The target is a DUF4926 domain-containing protein, possibly just one domain of it: MTIINDNLPTSTLLEINVGEVITDGKDQSGTVKSIEISETDEFLMFLFQLETSYIIVKKLKQIC

The starting design was a 94-residue helical minibinder: SNAERERRKLRRIRRLAREAIAFLRANRGSFDDPDKVTEQINRARELIREIERGASAREAALEFERILIALLQLIQGNRGLRKTLVEFWDAANQ

The two are predicted to dock like this:
Amino acid sequence: MTIINDNLPTSTLLEINVGEVITDGKDQSGTVKSIEISETDEFLMFLFQLETSYIIVKKLKQIC
Amino acid sequence: SNAERERRKLRRIRRLAREAIAFLRANRGSFDDPDKVTEQINRARELIREIERGASAREAALEFERILIALLQLIQGNRGLRKTLVEFWDAANQ
């Protein structure tokens, strides 16, 4: 079971796949049914759809 | 220098875009919607042309990332394809 939040590296979040069991470390956990990724110039946002709930992680893009 | 770092980043993104095109052509049928993969191939070809026309490294990186994100949305459960796309992401952000 992987604990996911905005402290995980972006590449770690990108590697999470359908079928993995994840948790937000609080009250939401479950198997990933689908993943939506949306993106702006400043943010990358992950929506991990679970069976009956979802977990959202918003990542600030690094300026390199 | 900043200009040399900019040129190195642009060369990297252009190389990665060409490699991504080759990978996508070889694996098009393994994605959920191969016609949409073709759309991303065309998008990557246009990115290469924009780099040649003087796109900034920031603009090129953002567009390459958007291509990779679109491709990631075309995968259901295929860990090999996902891992390869994340490797492109990591290489582009070196």

In the starting model, helices 3 and 4 of the binder and the loop between them covered the site. From helix 3, I69 rested against the target's strand residues I37 and L44, Q73 lay against target E36, and R66 formed salt bridges with target E39 and D41. In the loop, the backbone of G77 hydrogen-bonded to target N17.

From helix 4, V86 and W89 covered the target's helix around L14, with W89 also reaching target L44. Binder R82 hydrogen-bonded to target N17 and the backbone of L14, and binder R79 paired with target E20. All structures and binding outcomes here were computed, not measured.

## Design 1: N93Q

Introducing N93Q gave no real shift in predicted binding. This position sits at the end of the binder's helix 4, where neither asparagine nor the slightly longer glutamine made steady contact with the target. The starting design remained the running best.

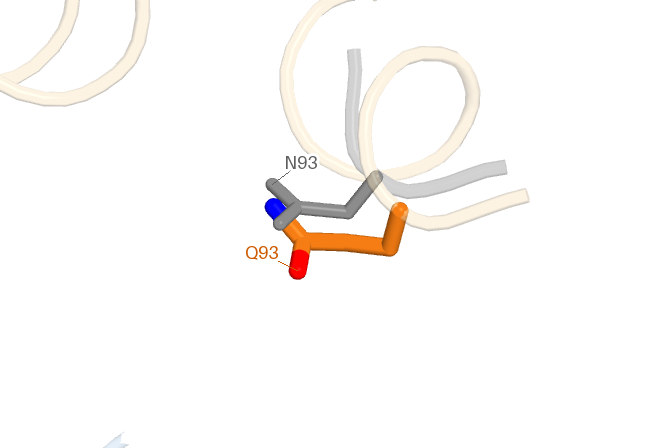
The N93Q swap, with the old side chain in gray and the new one in orange; target residues are blue in the close-ups, though none is near enough to appear here. In every panel, a dashed line is a polar contact in that particular model; the discussion ignores those that don't recur across predictions.

## Design 2: L72F + Q73N

With L72F + Q73N in helix 3, binding was expected to increase relative to the running best. L72 had only grazed target L14 and I37, whereas the larger phenylalanine packed against both. Next door, Q73 had leaned on target E36, while the shorter asparagine settled against target I37 and hydrogen-bonded to its backbone.

Elsewhere, binder R82 gained a hydrogen bond to the backbone of target I16 but stopped packing against E15 and N17, and binder G77 lost its bond to target N17. Fuller hydrophobic packing and a well-placed amide could both have helped, although this design cannot separate them. Both swaps were carried forward.

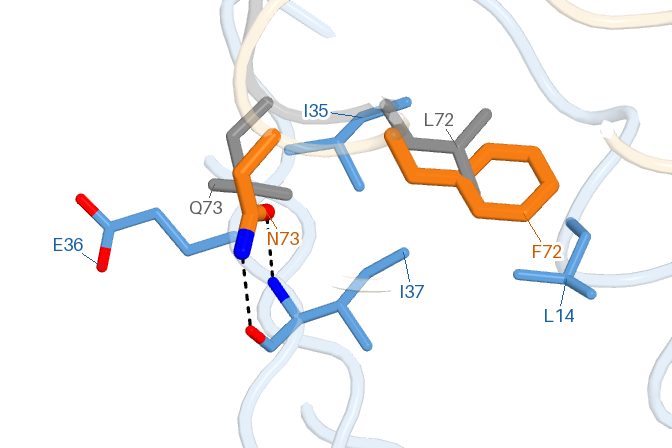
L72F and Q73N beside target L14, I35, E36 and I37.

## Design 3: Q76Y + R79Y + V86F + N93T

Placing Q76Y + R79Y + V86F + N93T in the loop and helix 4 strongly disfavored predicted binding. The variant had no reliable placement on the target, so only the old contacts offer clues. Binder Q76 had hydrogen-bonded to the backbone of target I35, R79 had formed a salt bridge with target E20, and V86 had fitted against target L14 and E15. N93 had no steady partner.

Three bulky rings may have disrupted polar contacts and crowded the interface, but no single swap can be blamed. Design 2 stayed in front.

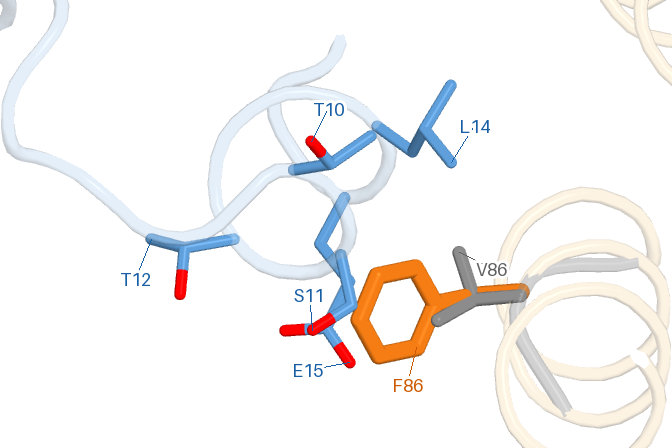
V86F, overlaid on the earlier design's pose, with target T10, S11, T12, L14 and E15.

## Design 4: N73Q + N93Q

With N73Q + N93Q introduced, modelled affinity fell. Glutamine at binder position 73 kept the packing and backbone hydrogen bond with target I37 and also touched E36, while Q93 just brushed target Q62.

These contacts do not explain the decline. Since N93Q had been neutral in the starting design, the likelier cause is position 73, where the shorter amide may make the same bond more comfortably. Neither swap was kept.

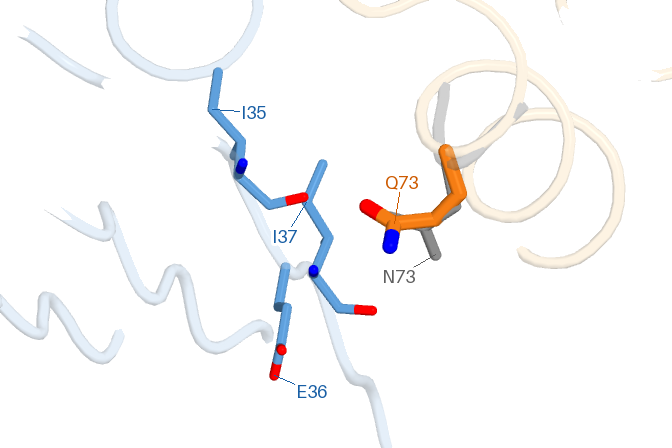
N73Q next to target I35, E36 and I37.

## Design 5: I75A

Set against the running best, I75A was predicted to be about equivalent. Neither side chain at this binder loop position made steady contact with the target, which may be why trimming it mattered little. Its neighbor Q76 picked up packing against target I35 without a clear benefit, and I75 was retained.

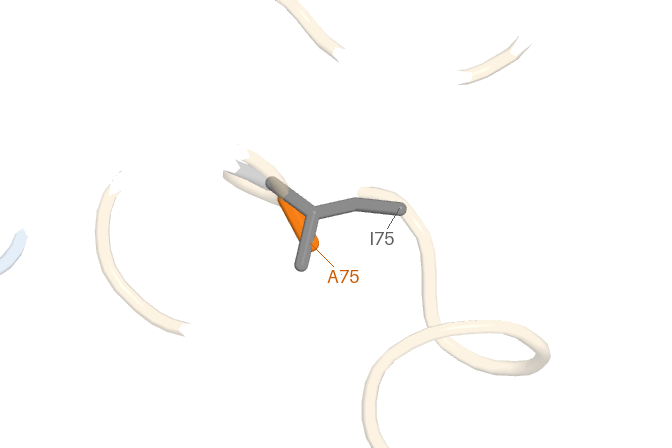
The I75A swap, with no target residue close enough to draw.

## Design 6: N73M + G77M

Introducing N73M + G77M brought a large decline in predicted binding. Binder M73 lay against target E36 and I37, but methionine has no amide, and the hydrogen bond to the I37 backbone disappeared. Binder F72 also lost its packing against target I37.

In the loop, M77 packed against target V18, which glycine had scarcely reached. A looser hold on I37 plausibly outweighed that new contact, though the swaps were not tested separately. Both were dropped.

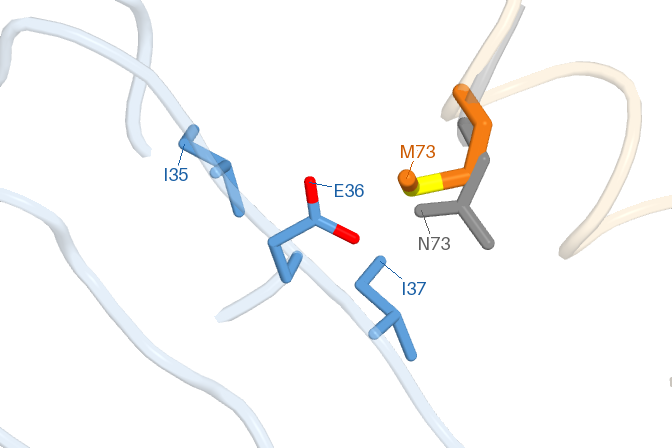
N73M alongside target I35, E36 and I37.

## Design 7: G77H

For the G77H variant, binding was expected to increase over the running best. Histidine gave the binder's loop a ring to lay against target V18, turning a glancing contact into packing. Binder Q76 also packed against target I35, and R79 gained a hydrogen bond to the backbone of target V18.

The gain may reflect a better seating of the whole loop, with N73 still in place this time. H77 joined F72 and N73 in the new running best.

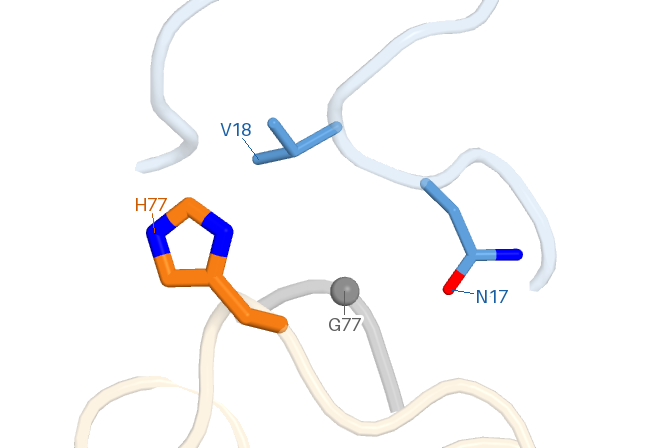
G77H with target N17 and V18.

## Design 8: E65W

E65W, in the binder's helix 3, disfavored predicted binding. The glutamate had made no steady contact, and the tryptophan only skimmed target Q62. One reading is that a large hydrophobic ring offers little when it finds nowhere to bury itself. Design 7 remained the running best.

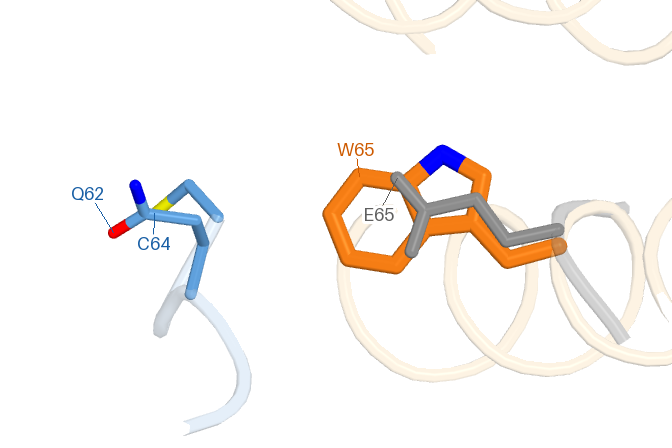
E65W near target Q62 and C64.

## Design 9: R58M + H77R + R79L + R82V

With R58M + H77R + R79L + R82V introduced, computed affinity fell sharply, and no dependable bound pose emerged. Binder R58 had no steady target contact, but H77 had covered target V18. R79 had engaged target N17, V18 and E20, and R82 had hydrogen-bonded to target N17 and the backbone of I16.

Leucine and valine side chains can make neither salt bridges nor hydrogen bonds, so losing this polar network is a reasonable explanation. None of the four swaps was kept.

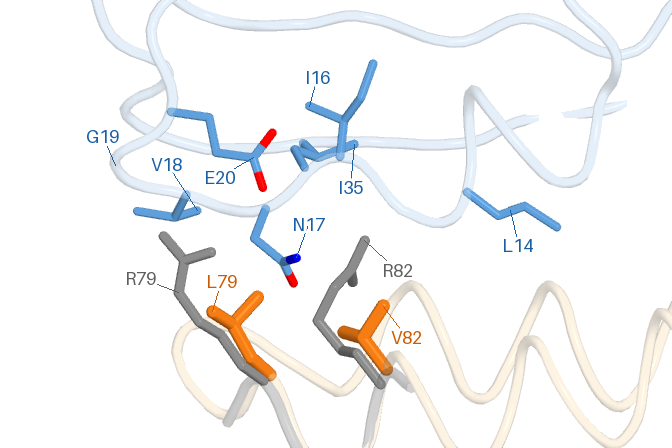
R82V and R79L, overlaid on the earlier design's pose, with target L14, I16, N17, V18, G19, E20 and I35.

## Design 10: E65W + N93Q

Compared with the running best, E65W + N93Q was predicted to bind worse. Unlike the glutamate it replaced, binder W65 packed against target I63, while position 93 still had no steady partner. One hydrophobic neighbor was apparently too little to pay for the tryptophan, and the pair was set aside.

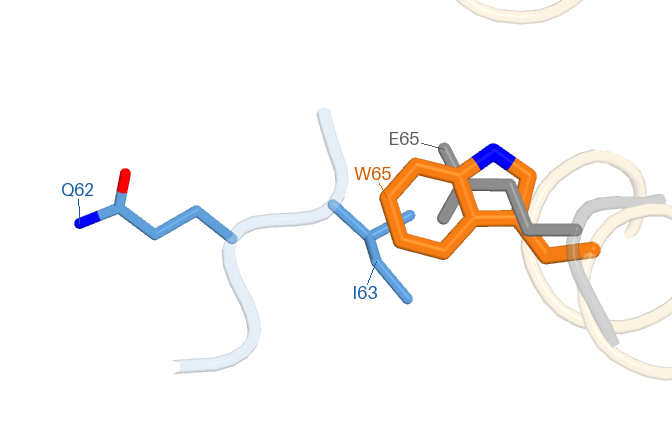
E65W beside target Q62 and I63.

## Design 11: Q76I

Introducing Q76I produced a decline in predicted binding. In the binder's loop, glutamine had both packed against target I35 and hydrogen-bonded to its backbone. Isoleucine made only faint contact with target V18 and I35.

Although those neighbors are hydrophobic, the position seems to need glutamine's reach and polar tip. A new hydrogen bond from binder R82 to the backbone of target L14 did not compensate, and Q76 stayed.

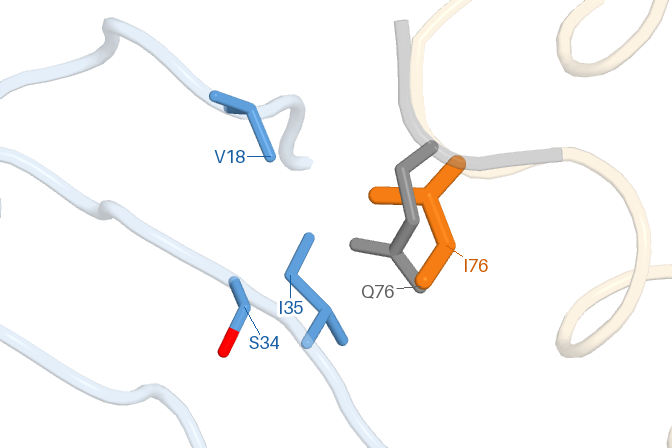
Q76I with target V18, S34 and I35.

## Design 12: R25K + N73Q + I75A + H77G

For R25K + N73Q + I75A + H77G, binding was expected to drop far below the running best. Position 25, in binder helix 1, had no steady target contact either way. Q73 kept the backbone hydrogen bond to target I37, but both it and F72 stopped packing against that residue. A75 grazed target N17, and G77 traded packing on target V18 for a backbone hydrogen bond to N17.

In helix 4, R82 gained contacts with target L14 and N17, and V86 with target S11, while R79 slipped off N17. The weakened packing around I37 echoes design 6 and may have contributed. The set was discarded.

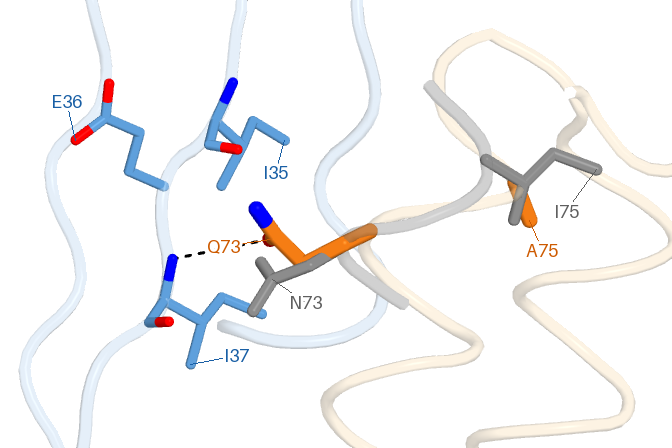
N73Q and I75A with target I35, E36 and I37.

## Design 13: Q76I + R79K + R82P + V86I

Q76I + R79K + R82P + V86I, along the binding face, strongly disfavored predicted binding and left the pose uncertain. All four original residues had touched the target: Q76 at I35, R79 at N17, V18 and E20, R82 at I16 and N17, and V86 at L14 and E15.

Q76I had already been unfavorable alone. Proline at 82 would also remove arginine's hydrogen bonds and could distort helix 4, though its share of the loss is unknown. Design 7 held its place.

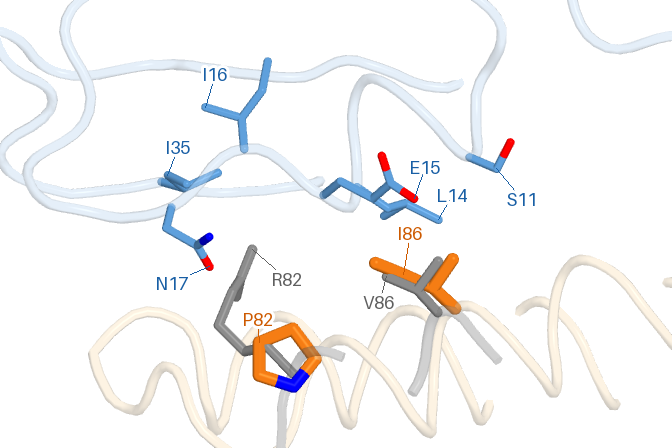
V86I and R82P with target S11, L14, E15, I16, N17 and I35.

## Design 14: R66H

With R66H introduced in helix 3, predicted affinity fell. Arginine had formed a salt bridge with target E39, despite lying near the positive charge of target K61. Histidine still packed against E39 and hydrogen-bonded to it, but it is shorter and mostly uncharged at neutral pH. The salt bridge was seemingly worth more than relief from the nearby repulsion, and R66 was retained.

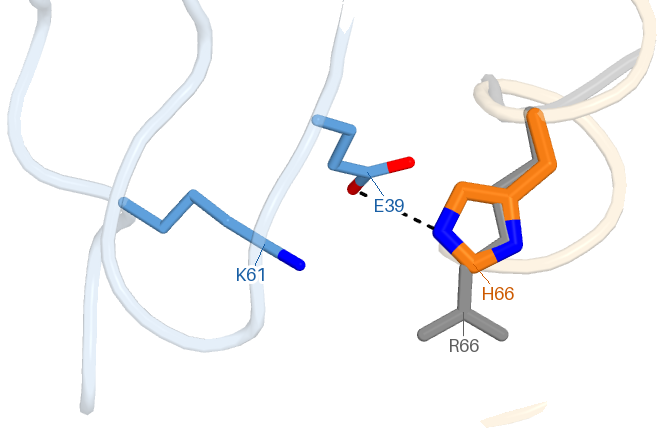
R66H near target E39 and K61.

## Design 15: E65W + H77G + A92L + N93Q

Against the running best, E65W + H77G + A92L + N93Q was predicted to bind better. Where E65 had lacked a steady contact, W65 now nestled among target E39, L44, K61 and I63. The interface spread along the target's C-terminal end, with binder L62 packing against I63, binder K9 packing against C64, and binder Q93 brushing Q62 and C64. Like the alanine before it, L92 had no steady target partner.

G77 gave up packing on target V18 for a backbone hydrogen bond to N17, and R82 gained a bond to the backbone of target L14. Meanwhile, R66 lost its packing against target E39, Q76 its packing against target I35, and R79 its bond to target V18.

E65W had been unfavorable both alone and with N93Q. Adding H77G, A92L or both may have let the binder sit so that the ring could be buried, but their roles were not isolated. All four swaps were carried forward.

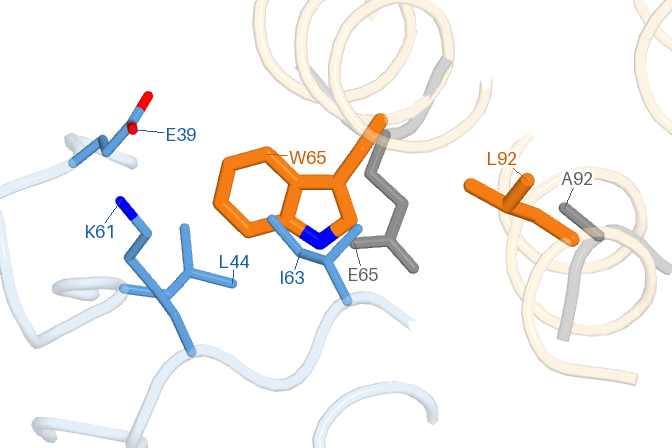
E65W and A92L with target E39, L44, K61 and I63.

## Design 16: R66N

Introducing R66N led to a steep decline in predicted binding. The short, neutral asparagine hardly reached target E39 and K61, and the salt bridge was gone. Farther away, binder K9 lost packing against target C64 and R82 against target L14 and E15, although Q76 gained contact with target S34.

Together with R66H, this suggests that position 66 needs a long, positively charged side chain. The arginine stayed.

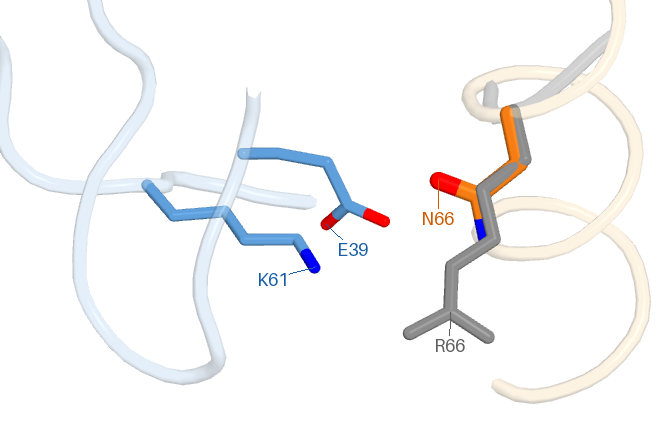
R66N beside target E39 and K61.

## Design 17: L62Q + N73R + R79K + D90A

With L62Q + N73R + R79K + D90A, binding was expected to fall far short of the running best, and the complex could not be modelled with confidence. Previously, binder L62 had packed against target I63, N73 had gripped target I37, R79 had paired with target E20, and D90 had lightly touched target S11.

A long arginine may not fit where the compact asparagine did, and glutamine is a less natural partner for I63 than leucine. Both explanations are tentative, and none of the swaps was kept.

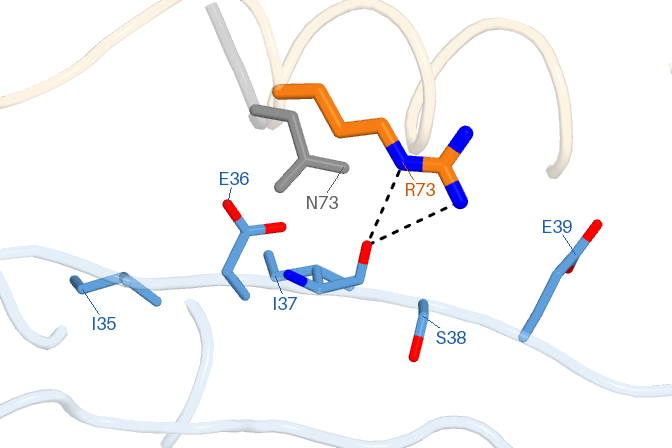
N73R with target I35, E36, I37, S38 and E39.

## What this target wants from a binder

Design 15 was the overall best, with a confidently modelled interface and far better predicted binding than the start. It carried E65W + L72F + Q73N + A92L + N93Q, with position 77 back at its original glycine.

Its sequence: SNAERERRKLRRIRRLAREAIAFLRANRGSFDDPDKVTEQINRARELIREIERGASAREAALEFWRILIALFNLIQGNRGLRKTLVEFWDALQQ

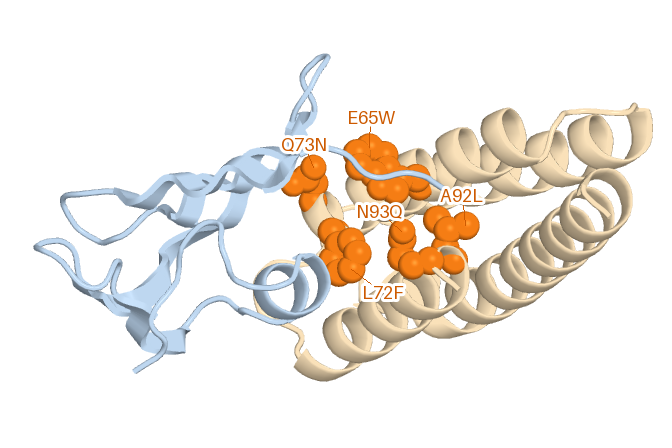
The final complex, with the target in pale blue, the binder in pale orange and the side chains that differ from the start as orange spheres.

The predictions favor a hydrophobic center over target L14, I37 and L44, supplied by binder I69, F72, V86 and W89, although I69 and W89 were never varied. Binder W65, L62 and K9 extended the interface toward the target's C-terminus. The tryptophan was part of a gain only when several target residues surrounded it.

Around that center, the predictions favor polar side chains of the right length: a compact asparagine at binder position 73 for the backbone of target I37, and a glutamine at 76 for the backbone of target I35. Arginine at 66 suited target E39. Arginines at 79 and 82 served target E20 and the stretch from L14 to N17, though they were only changed alongside other residues. Binder position 77 depended on context, with histidine helping in one setting and glycine present in the best design.

The predictions argue against removing the charge at binder position 66, replacing hydrogen-bonding side chains with hydrophobic ones, and adding a large ring with little to pack against. On the less direct evidence of combined swaps, they also discourage crowding the loop and helix 4 with aromatics or putting a proline in that helix.